User: The target is an ArsR/SmtB family transcription factor from Niveibacterium: MNRDDAATVFESLASGIRLDVFRLLVRQGPAGMVAGDLASALDIAPNKLSFHLKSLLHTGLATVEQEGRFQRYRPNIARVAELVTYLTAECCGGRPEACADLLTTPCCPDAPDEIDAHHDAHP

The starting design is a 93-residue minibinder: GRPRRIRRFLQDLARAISEFFAENGRFDFRRLNRRDIYNILERAAFRFLRRRRRGRGRRRDFDDDDRRDLRILRDFFDVIFEVLEVLRRQARR

Backbone model:
């Protein structure tokens, strides 16, 4: 994830409504939630919810699956993990690869002073 | 513009995370407890506030725009924390 991607994902989540939608999806877990139930749970007009769901789809924060007549939305929590990995890239003494995956690799597996020779630390 | 302000905030957040690890000697995000995560998020919020205050304002209390931004940031951090908890539990198997 580069800087522009990170800004795009953050901006999609930097909305009270989209945060509430995404948080509710995260709390449902892998099962996600159908659009009608999302609208009811958040007390949001269906057309307003649809607009925000499209934003989450376009930024990759949600996926949608058709279940007959209904559309089930699920959170893409890996996308948020990518954002967090981007945000923590500086904590490993400028070795971004050491912090590339927050959840599978320890950040800075060694002392922070070993990383003096690299020159392309990406923030 | 709004995209540039978001990028600057992301830089402030990255620095707050880096400072937390430097002060606390922790380098494994999977071992962070809830208090550590809140400490990081609080530090990032204070850096964001401090940046807005440096506009040479004499006394710079929160205005309504600052309050709105802080509420959005708080909610954003709450979502990130919830996602990290989900992912941490999946990694434990």
């Amino acid at each position: 994830m580069n800087r522009d991607d990170a800004a795009t994902v953050f901006e999609s989540l930097a909305s009270g409504i989209r945060l509430d939608v995404f948080r509710l999806l995260v709390r449902q877990g892998p099962a996600g939630m159908v659009a009608g139930d999302l609208a009811s749970a958040l007390d949001i007009a269906p057309n307003k919810l649809s607009f925000h769901l499209k934003s989450l789809l376009h930024t990759g924060l949600a996926t949608v699956e058709q279940e007959g007549r209904f559309q089930r939305y699920r959170p893409n929590i890996a996308r948020v993990a990518e954002l967090v990995t981007y945000l923590t890239a500086e904590c490993c003494g400028g070795r971004p690869e050491a912090c590339a995956d927050l959840l599978t690799t320890p950040c800075c597996p060694d002392a922070p002073d070993e990383i003096d020779a690299h020159h392309d630390a990406h923030p | 513009g709004r995209p540039r302000r978001i990028r600057r905030f992301l830089q402030d957040l990255a620095r707050a995370i880096s400072e937390f690890f430097a002060e606390n000697g922790r380098f494994d995000f999977r071992r962070l407890n809830r208090r550590d995560i809140y400490n990081i998020l609080e530090r990032a919020a204070f850096r964001f506030l401090r940046r807005r205050r440096r506009g040479r304002g004499r006394r710079r209390d929160f205005d309504d725009d600052d309050r709105r931004d802080l509420r959005i940031l708080r909610d954003f951090f709450d979502v990130i924390f919830e996602v990290l908890e989900v992912l941490r539990r999946q990694a434990r198997r």

Where do they meet?

Model: The binder's first and third helices lie against a largely hydrophobic surface that includes the target's F10, L13, L19, I77, V80, V84 and L87. The target's charged D4, E11, R23 and R27 border it, and a binder loop reaches toward the target's C-terminal tail. All structures and outcomes here come from structure prediction, with no measurement of binding.

User: What happens with P3R and R7E in the first helix, plus F29W in the loop?

Model: The modelled interface improves, and this variant becomes the working design. Proline barely reaches the target's E11, whereas arginine forms salt bridges with it and D4. Position 7 gives up its own bridge to the target's D4. As the pose shifts, the tryptophan settles on the target's A81 and V84, leaving the phenylalanine's partners, T88 and L102. No single change can take the credit.

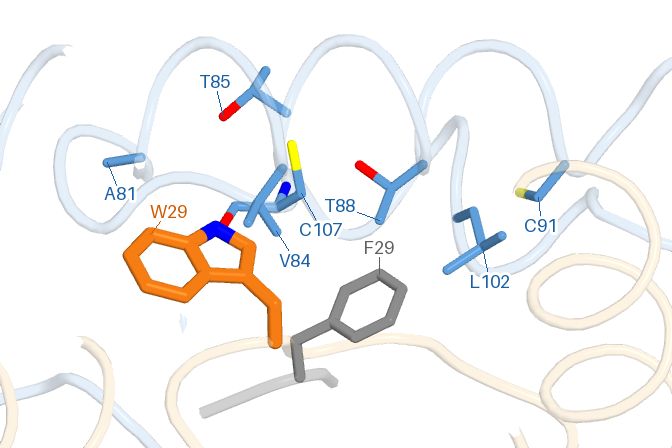
F29W near the target's A81, V84 and T88, with the old side chain gray, the new one orange and target residues blue. Here and below, any dashes link polar atoms that lie close in one sampled model; the text follows the consensus of the predictions, so the two can differ.

User: And S18H in the first helix with D75E in the third?

Model: The modelled interface holds level, so the working design stays. Histidine keeps serine's contact with the target's C91 and adds C108. Glutamate leaves the target's L19 and makes a backbone hydrogen bond with R23, but sits near the like charge of D20.

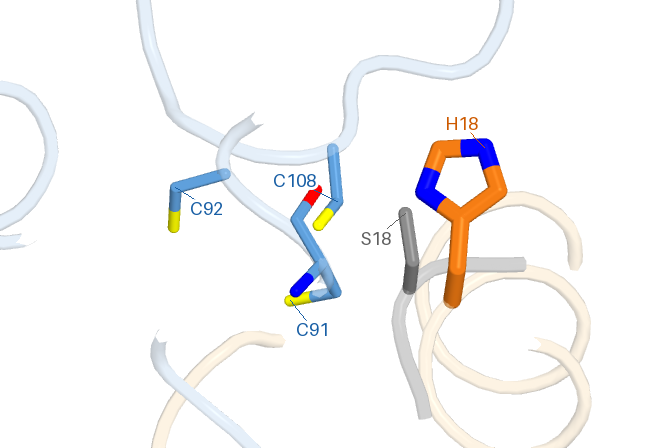
S18H with the target's C91, C92 and C108.

User: What about I6T, L10A and L13Y, all in the first helix?

Model: The modelled interface deteriorates sharply, and no reliable pose emerges. In the working design, these residues cover the target's A6, A7, F10, E11 and L87. Smaller or more polar side chains probably spoil that hydrophobic fit, though their separate effects are unknown.

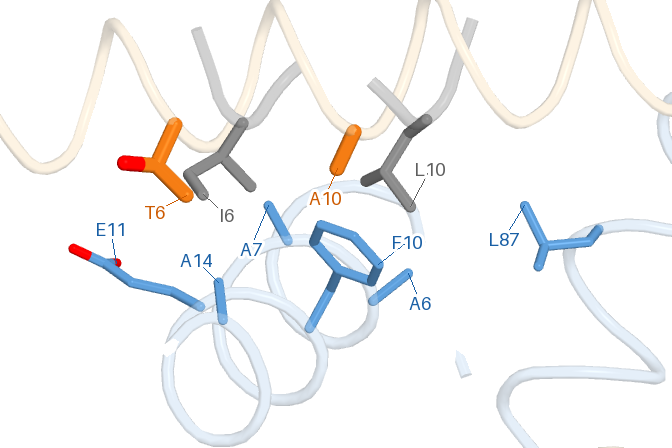
L10A and I6T, laid onto the earlier design's pose, near the target's A7, F10 and L87.

User: How do S18Y, V86M and Q90L fare?

Model: Together they make the modelled interface deteriorate. Tyrosine adds the target's E90 to the C91 contact. In the third helix, methionine rests on the target's V26 and I77, where valine only brushes V26, and position 90 has no stable partner either way. The pose moves, and the added contacts do not explain the decline.

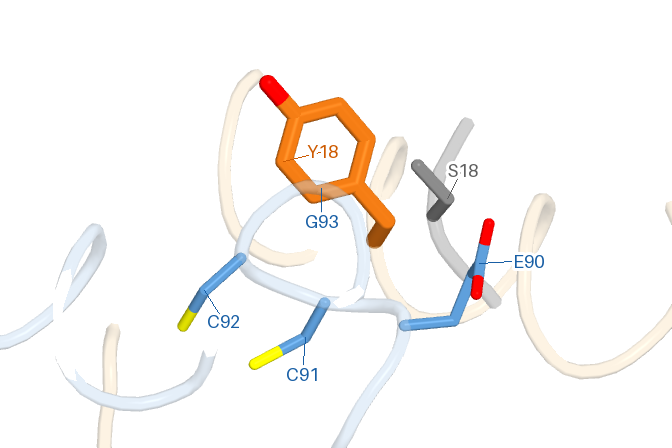
S18Y beside the target's E90, C91 and C92.

User: What comes of R3F, R30K and L87I?

Model: The modelled interface deteriorates. Phenylalanine still touches the target's A7 but cannot make arginine's salt bridges to D4 and E11, a plausible cost at this acidic edge. Lysine in the loop loses a faint contact with the target's P109, while isoleucine rests on I77 just as leucine does.

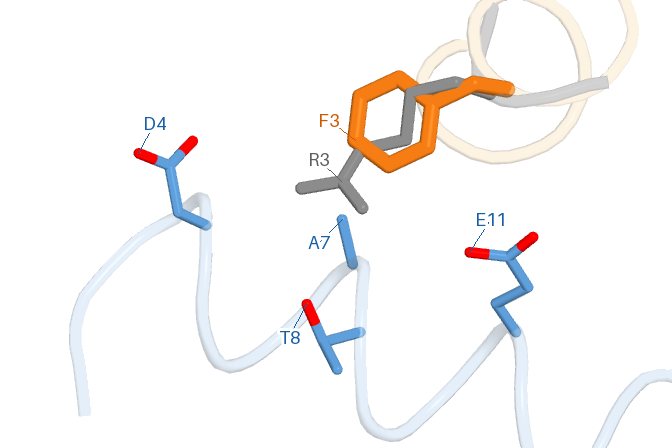
R3F among the target's D4, A7, T8 and E11.

User: And V83Y alone, in the third helix?

Model: The deterioration is severe, leaving the modelled interface without a dependable pose. Valine nestles among the target's V26, I77 and V80. That hydrophobic recess probably lacks room for a large ring with a polar tip.

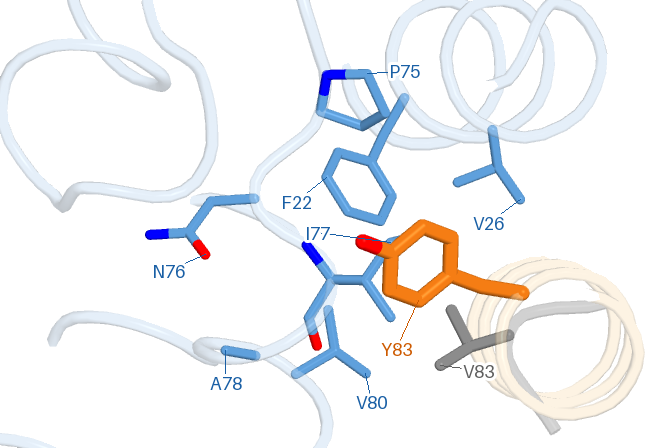
V83Y, laid onto the earlier design's pose, near the target's V26, I77 and V80.

User: What about F27E in the loop with V79L in the third helix?

Model: The modelled interface improves greatly, making this the working design. Leucine keeps valine's contacts with the target's L19, F22 and R23 and also reaches L13. Glutamate abandons phenylalanine's contacts with the target's T88, L102 and C107. In the shifted pose, the binder's W29 hydrogen-bonds to the target's T85, and the binder's D78 and E82 engage the target's R23. Fuller packing or the freed loop could each contribute.

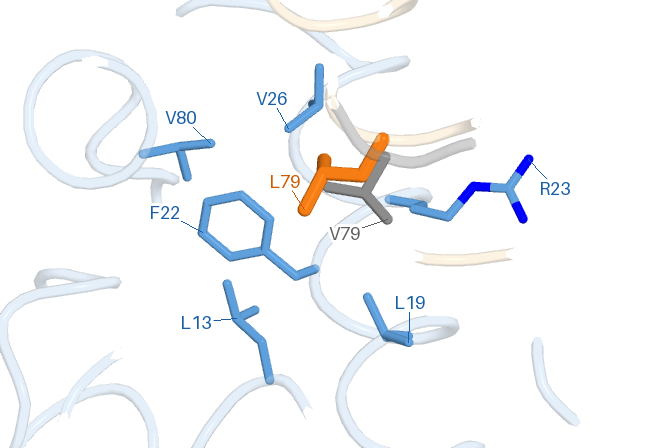
V79L among the target's L13, L19, F22 and R23.

User: How about E7S, F9L and L10D in the first helix?

Model: The modelled interface deteriorates badly, with no trustworthy pose. The binder's E7 has no regular partner to lose, but its F9 and L10 both lie on the target's F10, and L10 also meets the target's A7 and L87. Putting aspartate's charge into that oily patch is a likely cause.

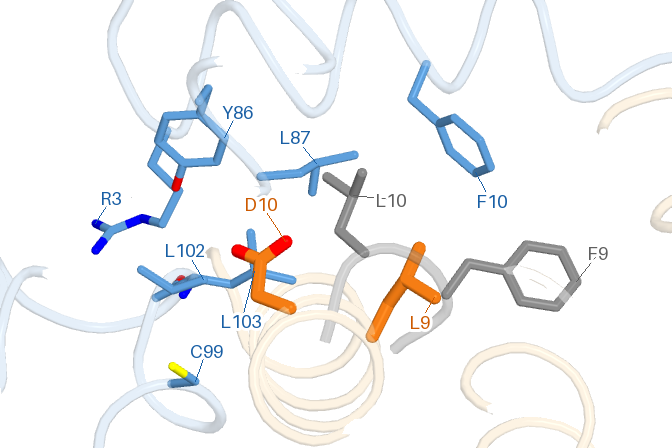
L10D and F9L, laid onto the earlier design's pose, near the target's F10 and L87.

User: What do E82Y and V86I do in the third helix?

Model: They bring a large deterioration in the modelled interface. Tyrosine leans on the target's R23 but forfeits glutamate's salt bridges to R23 and R27, and the binder's D75 loses its bridge too. Isoleucine presses on the target's V26 and I77, which valine only grazes. Lost charge pairing or added bulk could be responsible.

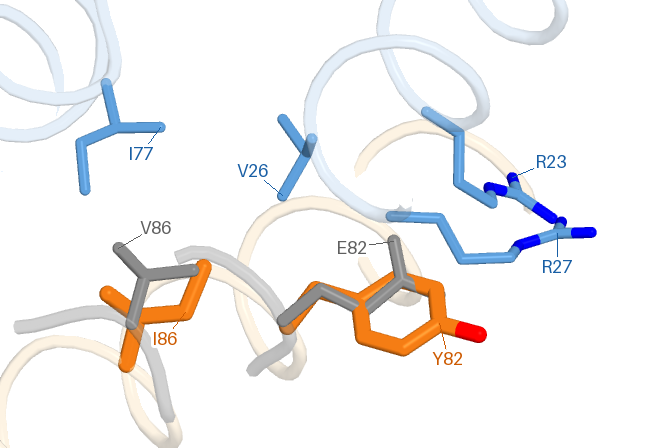
E82Y and V86I with the target's R23, V26, R27 and I77.

User: And L13I with W29Q?

Model: The modelled interface deteriorates markedly. Isoleucine keeps leucine's partners, the target's F10 and L87. Glutamine makes no lasting contact, whereas tryptophan covers the target's A81, V84 and T88 and hydrogen-bonds to T85. The pose shifts, and losing that broad ring seems the likelier cause.

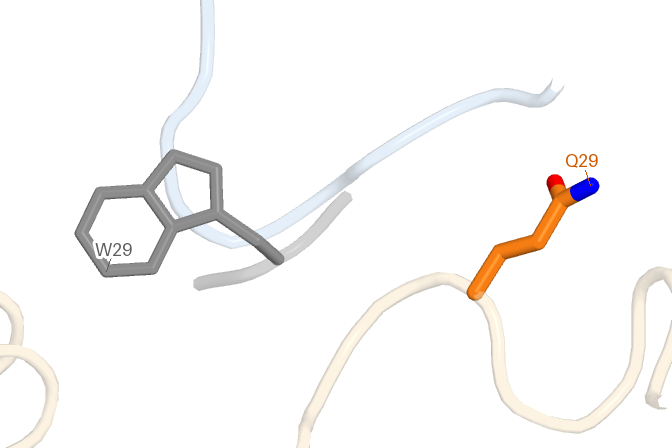
W29Q, with the old binder laid onto the new pose and no target residue close enough to draw.

User: What is the result of R3L, R15K and I72K?

Model: The modelled interface deteriorates steeply. Leucine retains the target's A7 but loses arginine's bonds to T8 and E11. Lysine at 15 skims the target's L102, where arginine has no stable partner. In the third helix, lysine at 72 keeps the target's A14 but loses S15, and the pose moves. As with R3F, removing the positive charge at 3 may contribute.

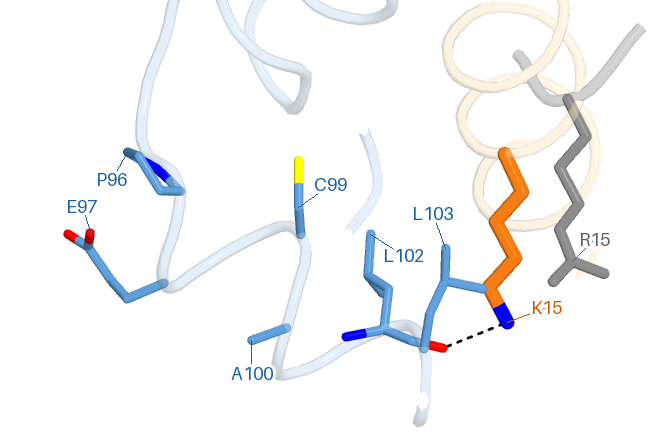
R15K near the target's C99, L102 and L103.

User: What about I6F, F9P and D78E?

Model: Here the modelled interface deteriorates substantially. Phenylalanine at 6 stays on the target's F10 but trades A7 and E11 for A14. Proline loses position 9's contact with the target's F10 and, lacking a backbone NH, may distort the helix. The pose shifts, and the binder's R2 and R3 lose contacts. Glutamate at 78 preserves aspartate's bridge to the target's R23, so suspicion falls on the first helix.

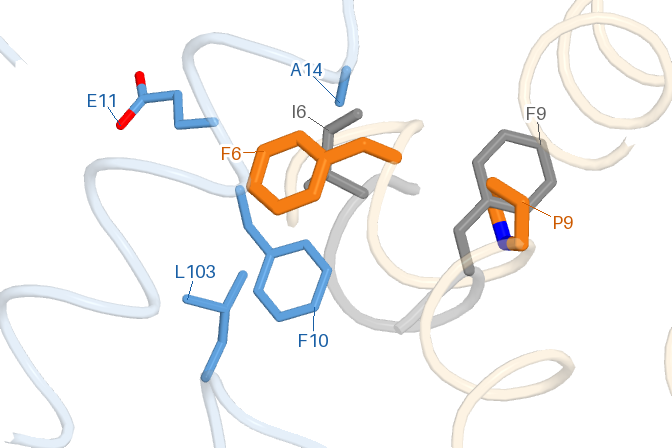
I6F and F9P near the target's F10, E11 and A14, with the old binder laid onto the new pose.

User: And D75E by itself?

Model: The modelled interface is essentially unchanged, and the working design stays. Glutamate loses aspartate's contact with the target's L19 and its bridge to R23, while remaining near D20. Those lost contacts appear dispensable, perhaps because the neighbouring like charge offsets their value.

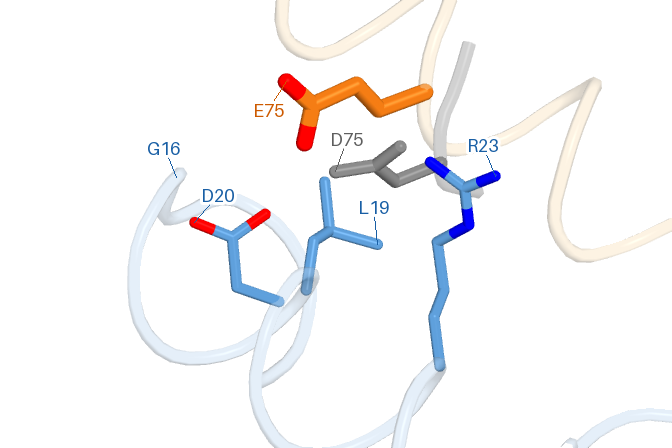
D75E with the target's L19, D20 and R23.

User: How do R15Y and E82Q fare?

Model: The modelled interface neither improves nor deteriorates, so neither change is kept. In a shifted pose, tyrosine lies along the target's T105, P106 and C107, hydrogen-bonding to the P106 backbone, where arginine has no steady hold. Glutamine replaces the bridges to the target's R23 and R27 with a hydrogen bond and packing against R23. Either both changes matter little or their effects cancel.

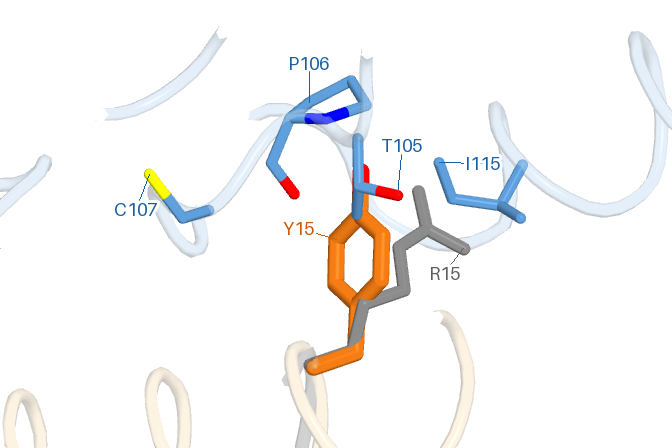
R15Y beside the target's T105, P106 and C107, with the old binder laid onto the new pose.

User: What happens with L10Q and F76Q?

Model: The modelled interface deteriorates so far that no credible pose remains. The binder's L10 and F76 converge on the target's F10 from different helices, with L10 also touching the target's A7 and L87, and F76 touching the target's L13 and L83. Polar amides probably make poor substitutes in this hydrophobic centre.

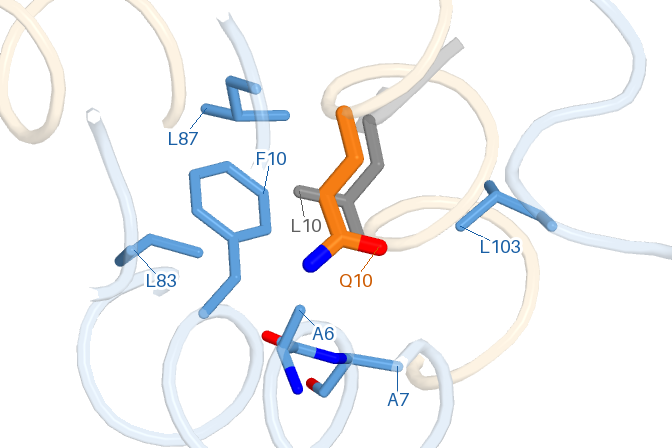
L10Q, laid onto the earlier design's pose, near the target's A7, F10 and L87.

User: And S18N alone?

Model: It leaves the modelled interface about the same and is not carried forward. Serine just brushes the target's C99 and asparagine just brushes C91, so neither seems to contribute much.

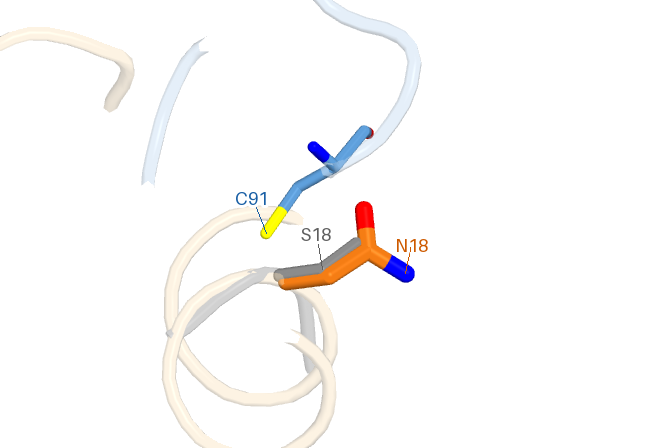
S18N near the target's C91, with the old binder laid onto the new pose.

User: What does I17F do in the first helix?

Model: The modelled interface improves, and the change joins the working design. Isoleucine touches the target's L87 and T88, while phenylalanine rests on T88 alone. The pose shifts, and the binder's E82 loses its bridge to the target's R27. The ring may seat the helix better, but the contacts do not explain the gain.

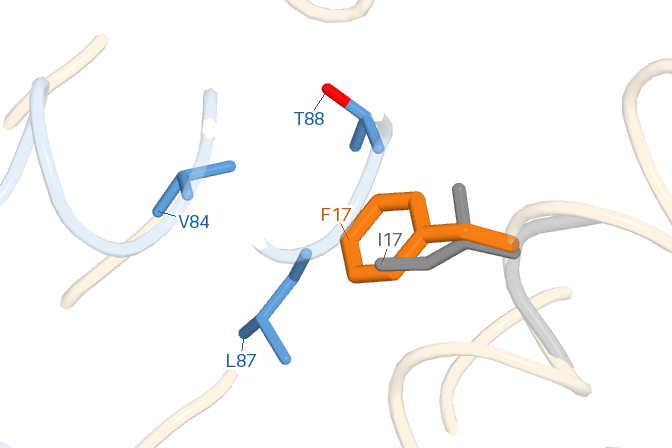
I17F near the target's V84, L87 and T88, with the old binder laid onto the new pose.

User: Which design is best overall?

Model: That variant, carrying P3R, R7E, I17F, F27E, F29W and V79L. Its modelled interface improves greatly on the start and is predicted with confidence.

Its sequence is: GRRRRIERFLQDLARAFSEFFAENGREDWRRLNRRDIYNILERAAFRFLRRRRRGRGRRRDFDDDDRRDLRILRDFFDLIFEVLEVLRRQARR

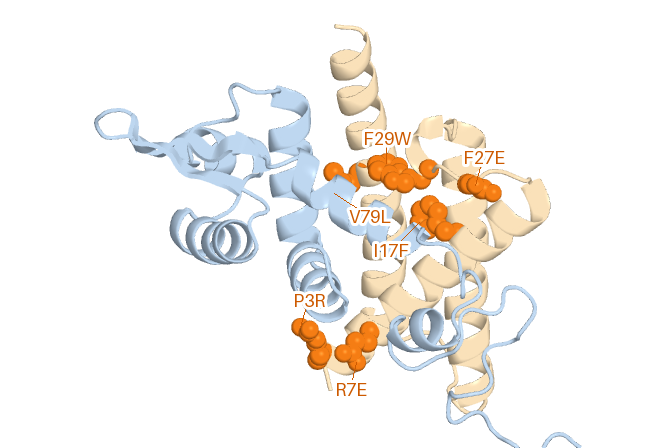
The whole final complex, with the target pale blue, the binder pale orange and side chains that differ from the start as orange spheres.

User: So what does this target want from a binder?

Model: The predictions favor hydrophobic side chains at binder positions 6, 9, 10, 13 and 76, surrounding the target's F10. They also favor leucine at 79 against the target's L13 and F22, compact valine at 83 against I77 and V80, phenylalanine at 17 on T88, and tryptophan at 29 across A81, V84 and T88.

At the edges, they favor arginine at binder position 3 facing the target's D4 and E11, and acidic residues at 78 and 82 facing R23, although glutamine at 82 is tolerated alongside R15Y. Binder position 18 accepts asparagine, and 75 accepts either acid.

The predictions argue against small or polar replacements at binder position 10, polar ones at 29 and 76, proline within the first helix, and tyrosine at 82 or 83. Much of this is inferred from grouped changes, with the firmest single-change evidence favoring phenylalanine at 17 and opposing tyrosine at 83.